Q: What is the target?

A: It is a DUF3592 domain-containing protein from Croceimicrobium, possibly just one domain of it.

Q: Where is the site, given these sequences?

Target: MQGTSYKQEEKMQTWRKGFFAKRKAERESFLKWLSLLAVGFTIAGYLSYLFFTDDLQFIGLETKITRAEVIRAKKVPYMKNSWRTRVTYQFEVEGQKFIGQYLSYGPPNFILHKISIRVKYARSNPKRNKFVEEIYIR

Starting minibinder, 68 residues: SEREILKALLSFAKYNLKMLKYKEKEFYYKYPPGGGYNDEDRKKYIIGLKLLMEVYKIMIKMIKKMLQ

A: The binder's two helices meet a largely hydrophobic helical stretch of the target, from Arg27 to Phe52, and neighbouring strands around Tyr78 and Leu103. All structures and outcomes here are computed predictions, untested by experiment. Every replacement is in the binder, and each candidate is compared with the current lead, initially the starting design.

Q: Is lysine in place of Tyr29, with histidine in place of Tyr56, better, worse or a tie?

A: Far worse, by prediction, and the binder's position becomes uncertain. Tyr29 lies against the target's Pro77, Tyr78 and Met79, while Tyr56 hydrogen-bonds to its Ser48 and Ala44 backbone. Either replacement could be responsible.

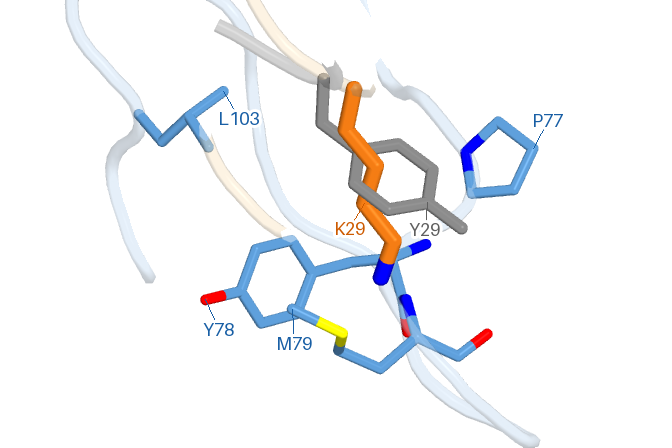
Lysine (orange) in place of Tyr29 (gray), overlaid on the earlier pose beside target residues Pro77, Tyr78 and Met79 (blue). Only one of the repeated predictions is pictured each time, with dashes for its possible hydrogen bonds; the text follows the consensus of the predictions, so the two can differ.

Q: Would phenylalanine in place of Tyr56 compromise the binder's hold?

A: Yes, the predicted hold weakens. The ring still touches the target's Ala44 and reaches its Phe41, but both hydrogen bonds disappear with the hydroxyl. That polar group apparently matters amid the hydrophobic contacts.

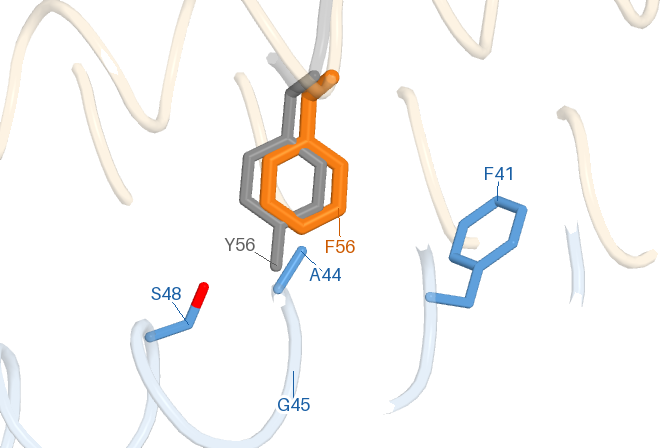
Phenylalanine in place of Tyr56, near the target's Phe41, Ala44 and Ser48.

Q: How do alanine in place of Glu2 and isoleucine in place of Leu52 affect the bound state?

A: They are predicted to destabilise it. Alanine gives up the salt bridge to the target's Arg27. Isoleucine, branching nearer the backbone, keeps the target's Leu47 and Phe51 but loses Ala44 and Ser48. Both losses may contribute.

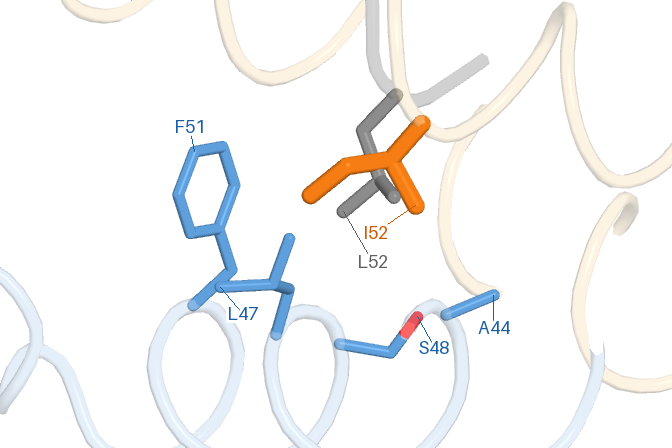
Isoleucine in place of Leu52, with the target's Ala44, Leu47, Ser48 and Phe51.

Q: Do proline in place of Gly48 and phenylalanine in place of Met59 tighten or loosen the complex?

A: Neither; the modelled complex is about as stable, and the current lead stays. Proline, like glycine, only grazes the target's Phe51. Phenylalanine keeps methionine's target partners, Leu37, Gly40 and Phe41, and adds Ala44, with no net benefit for the pair.

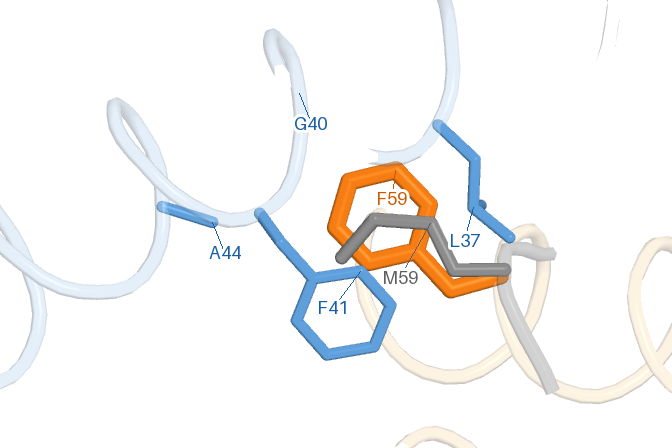
Phenylalanine in place of Met59, beside the target's Leu37, Gly40, Phe41 and Ala44.

Q: How would you tag tryptophan in place of Glu26?

A: Worse, in the prediction. Tryptophan reaches the target's Leu103 but loses glutamate's hydrogen bond to its Tyr78. The binder's Tyr22, Lys25 and Tyr29 also lose contacts, suggesting that the bulky ring unsettles its neighbours.

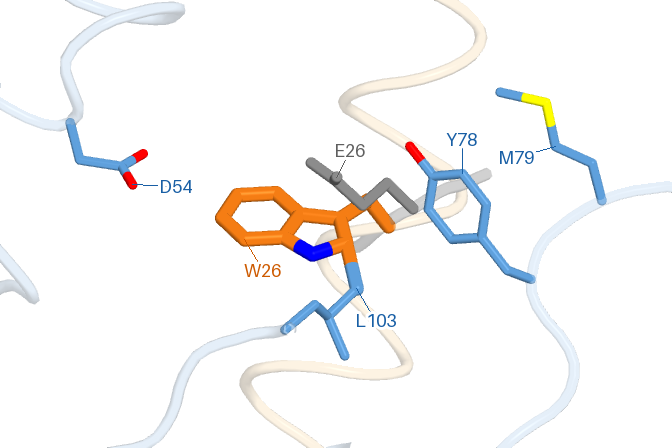
Tryptophan in place of Glu26, near the target's Tyr78, Met79 and Leu103.

Q: Is tyrosine in place of Leu20 likely to compromise the hold?

A: Yes, a large loss is predicted. Leucine rests against the target's Phe52, whereas tyrosine leaves that ring and hydrogen-bonds to Ser48. The binder's Tyr56 also loses its bond to the target's Ala44 backbone. The new polar contact seems a poor exchange.

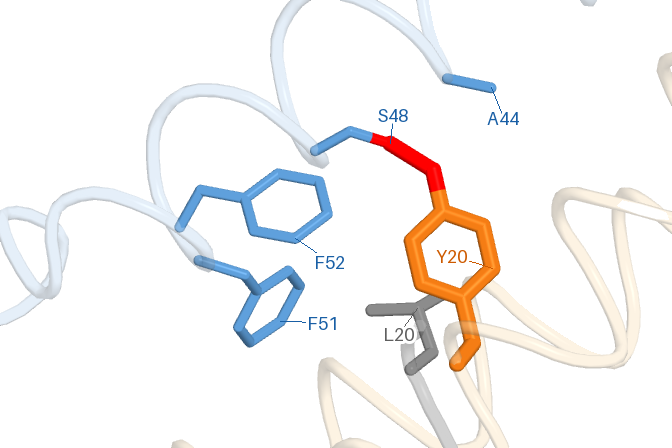
Tyrosine in place of Leu20, with the target's Ser48, Phe51 and Phe52.

Q: What happens to the bound state with glutamate in place of Leu20 and isoleucine in place of Leu52?

A: It is destabilised in the model. Glutamate also trades the target's Phe52 for a hydrogen bond to Ser48, bringing charge into hydrophobic surroundings. Isoleucine loses the target's Ala44 and Phe51. Their separate effects are unknown.

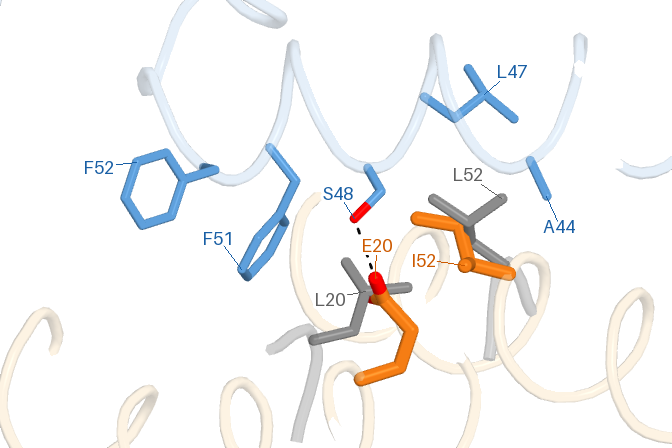
Glutamate in place of Leu20 and isoleucine in place of Leu52, around the target's Leu47, Ser48, Phe51 and Phe52.

Q: Does tryptophan in place of Leu49 tighten or loosen the modelled complex?

A: It loosens it greatly. Both side chains touch the target's Phe51, so the local contact explains little. The binder's Tyr29 and Lys30 lose contacts with the target's strands, perhaps because the larger ring shifts the binder.

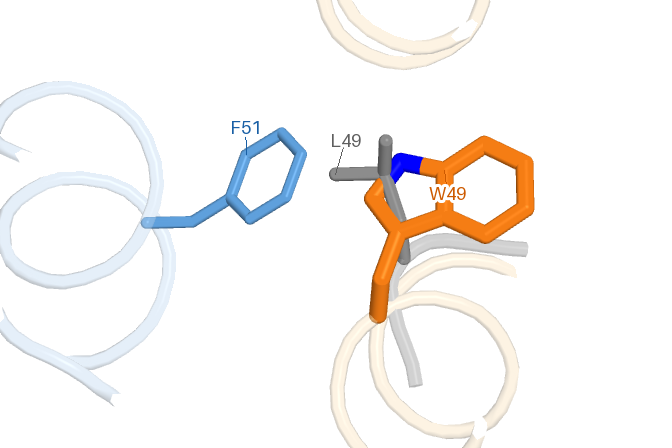
Tryptophan in place of Leu49, next to the target's Phe51.

Q: Better, worse or a tie for arginine in place of Tyr29?

A: The prediction is far worse, with no reliable placement of the binder. Tyrosine's contacts with the target's Pro77, Tyr78 and Met79 are largely nonpolar. Together with the lysine candidate, this suggests that a long, positive side chain suits the spot poorly.

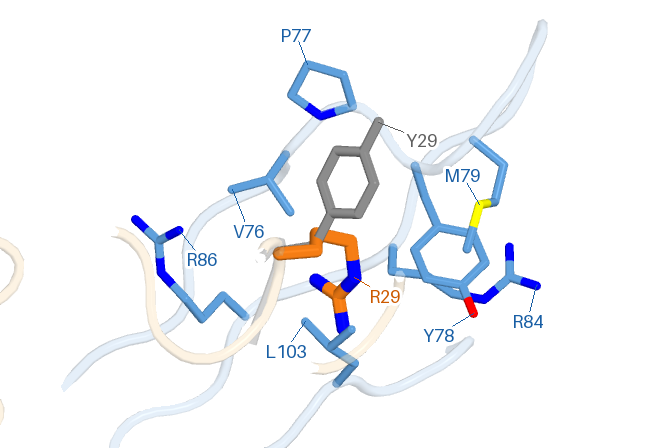
Arginine in place of Tyr29, overlaid on the earlier pose near the target's Pro77, Tyr78, Met79 and Arg86.

Q: Would tryptophan in place of Leu20 compromise the hold?

A: Yes, the hold is expected to weaken. Tryptophan keeps the target's Phe52, adds Phe51 and hydrogen-bonds to Ser48, but the binder's Glu2, Tyr22 and Tyr29 lose contacts. Compact, nonpolar leucine seems to fit better than any larger or more polar alternative so far.

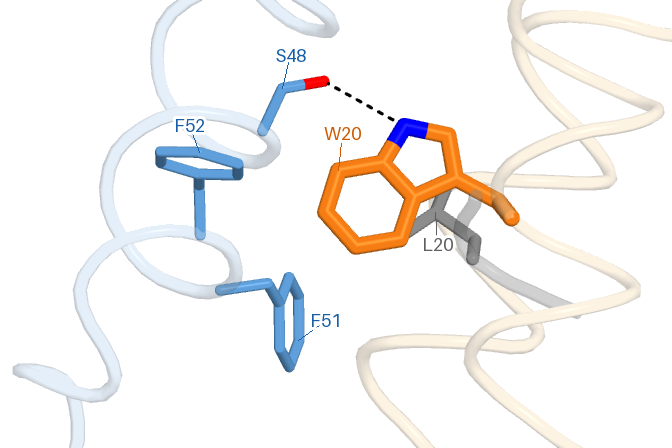
Tryptophan in place of Leu20, beside the target's Ser48, Phe51 and Phe52.

Q: How would you characterise the bound state with histidine in place of Tyr37 and tryptophan in place of Leu49?

A: It is strongly destabilised in the prediction. Loop residue Tyr37 has no lasting target contact, and histidine only brushes the target's Asn129. Tryptophan again meets the target's Phe51 while contacts elsewhere vanish. Its similar result alone makes it the likelier cause.

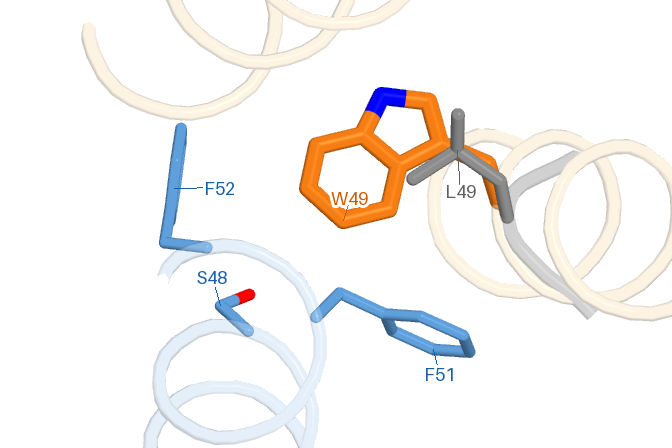
Tryptophan in place of Leu49, with the target's Ser48, Phe51 and Phe52.

Q: Is the modelled complex tighter or looser with leucine in place of Gly48 and valine in place of Ile63?

A: Tighter, and this candidate becomes the current lead. Leucine settles against the target's Phe51, which glycine hardly reaches, and generally suits a helix better. Valine keeps isoleucine's contacts with the target's Leu37 and Phe41. The added hydrophobic contact is a plausible explanation, but neither replacement is assessed alone.

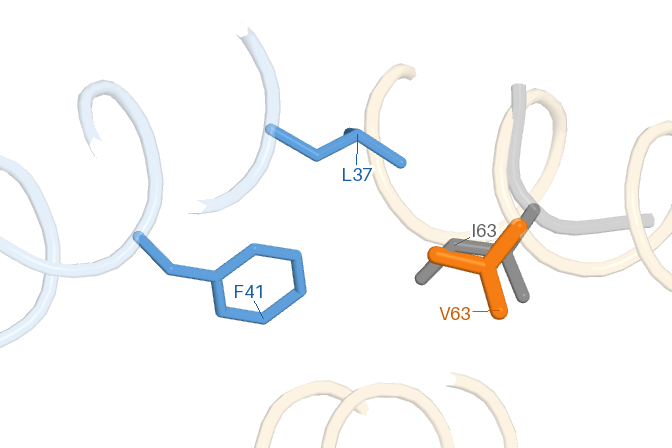
Valine in place of Ile63, beside the target's Leu37 and Phe41.

Q: Which tag fits glutamate in place of Asp41?

A: A predicted tie, so aspartate stays. In the current lead it forms a salt bridge with the target's Arg128, and the longer glutamate does too. Either acidic side chain appears adequate.

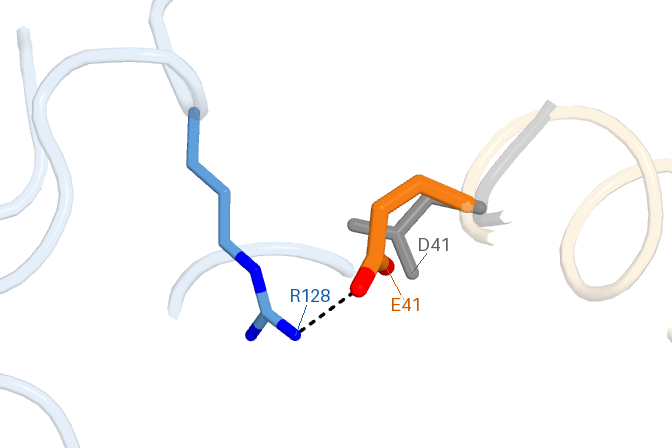
Glutamate in place of Asp41, with the target's Arg128.

Q: Would alanine in place of Tyr29 compromise the hold?

A: Unlikely; the hold is predicted to tighten, making this the current lead. In the preceding lead, Tyr29 touches the target's Pro77 and Tyr78, and its backbone hydrogen-bonds to Arg86. Alanine instead meets the target's Tyr78 and Leu103, while the binder's Leu20 and Lys23 gain contacts with the target's Phe51 and Phe52, respectively. A small side chain may let the helix settle better. The lysine and arginine results therefore probably reflect charge or length more than the missing ring.

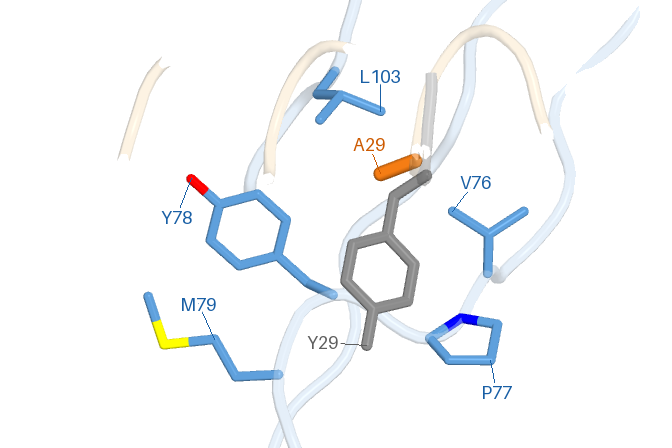
Alanine in place of Tyr29, near the target's Pro77, Tyr78 and Leu103.

Q: What does isoleucine in place of Met62 do to the bound state?

A: The predicted stability is essentially unaltered, and methionine stays. Both touch the target's Trp33 and Leu37, which seem to accept either hydrophobic shape.

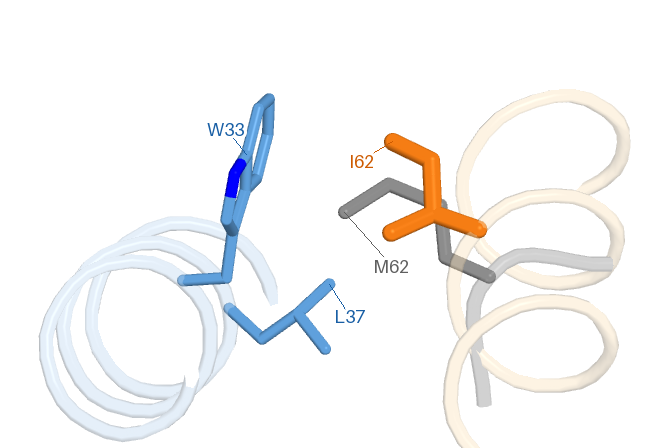
Isoleucine in place of Met62, beside the target's Trp33 and Leu37.

Q: Do phenylalanine in place of Leu9 and lysine in place of Glu54 tighten or loosen the complex?

A: Neither, in the model, so the pair is not kept. Phenylalanine retains the target's Phe41 and adds Leu37 and Ala38, while the binder's position 54 stays clear of the target with either charge. Extra contacts do not guarantee a gain.

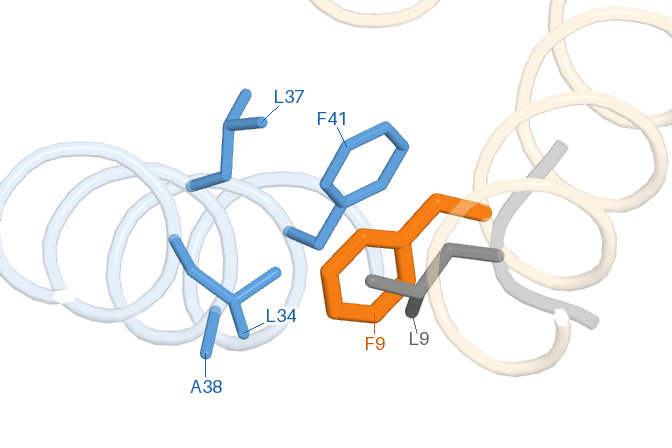
Phenylalanine in place of Leu9, with the target's Leu37, Ala38 and Phe41.

Q: Is glutamate in place of Lys30 better, worse or a tie?

A: Worse, by prediction. Glutamate keeps lysine's contacts with the target's Tyr102 and Leu103 but puts negative charge near its Asp54. Repulsion probably contributes, and the binder's Asn16, Leu20 and Lys23 lose contacts around the target's Phe51 and Phe52.

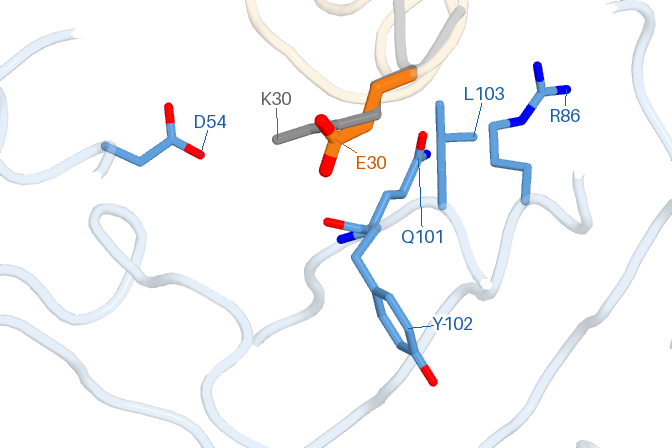
Glutamate in place of Lys30, near the target's Asp54, Tyr102 and Leu103.

Q: Would arginine in place of Leu6, with isoleucine in place of Leu52, compromise the hold?

A: Yes, the predicted hold is much weaker. Arginine loses leucine's hydrophobic contacts with the target's Phe30 and Leu34, and isoleucine retains only the target's Leu47. The binder's Glu2 also loses its salt bridge. Every candidate with this isoleucine fares worse, though each carries another replacement.

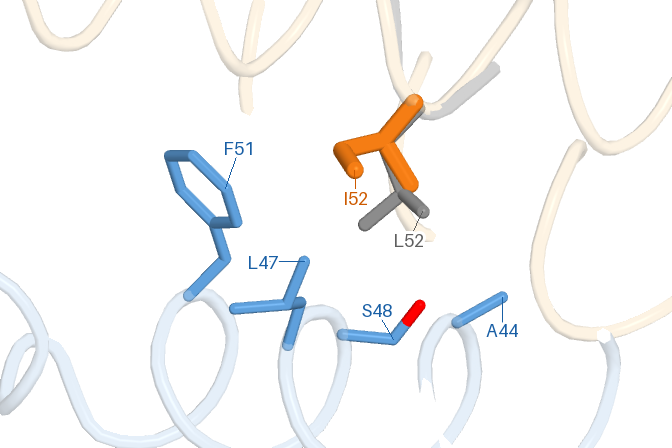
Isoleucine in place of Leu52, beside the target's Ala44, Leu47, Ser48 and Phe51.

Q: Which design is best overall?

A: The one with alanine in place of Tyr29, leucine in place of Gly48 and valine in place of Ile63. It is predicted to bind better than the starting design, with a confidently modelled interface.

Its sequence is: SEREILKALLSFAKYNLKMLKYKEKEFYAKYPPGGGYNDEDRKKYIILLKLLMEVYKIMIKMVKKMLQ

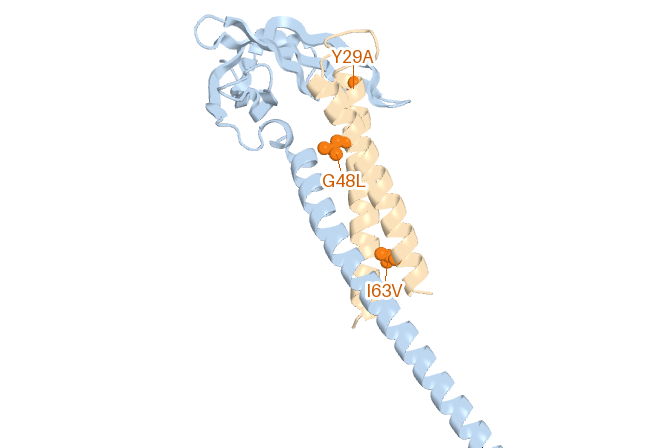
The whole final complex, with the target pale blue, the binder pale orange and side chains differing from the start as orange spheres.

Q: What does this target want from a binder?

A: The predictions favor hydrophobic coverage of its helical face. The binder's Leu6, Leu9, Phe12, Met59, Met62, Val63 and Met66 cover the target from Phe30 to Phe41, with some freedom of shape at binder positions 9, 59 and 62. Around the target's Phe51 and Phe52, leucine is favored at binder positions 20 and 49, and probably at 48 and 52.

Among polar groups, they favor the binder's Tyr56 hydroxyl, facing the target's Ser48 and Ala44 backbone, and lysine over glutamate at binder position 30. The binder's Glu2 and Asp41 pair with the target's Arg27 and Arg128, though their individual worth is unresolved. Against the target's Tyr78 and Leu103, small, nonpolar alanine does best at binder position 29.

In the binder, the predictions argue against long positive side chains at 29, negative charge at 30, bulky aromatics at 20, 26 and 49, and, less certainly, charge at 6 or 20 and isoleucine at 52.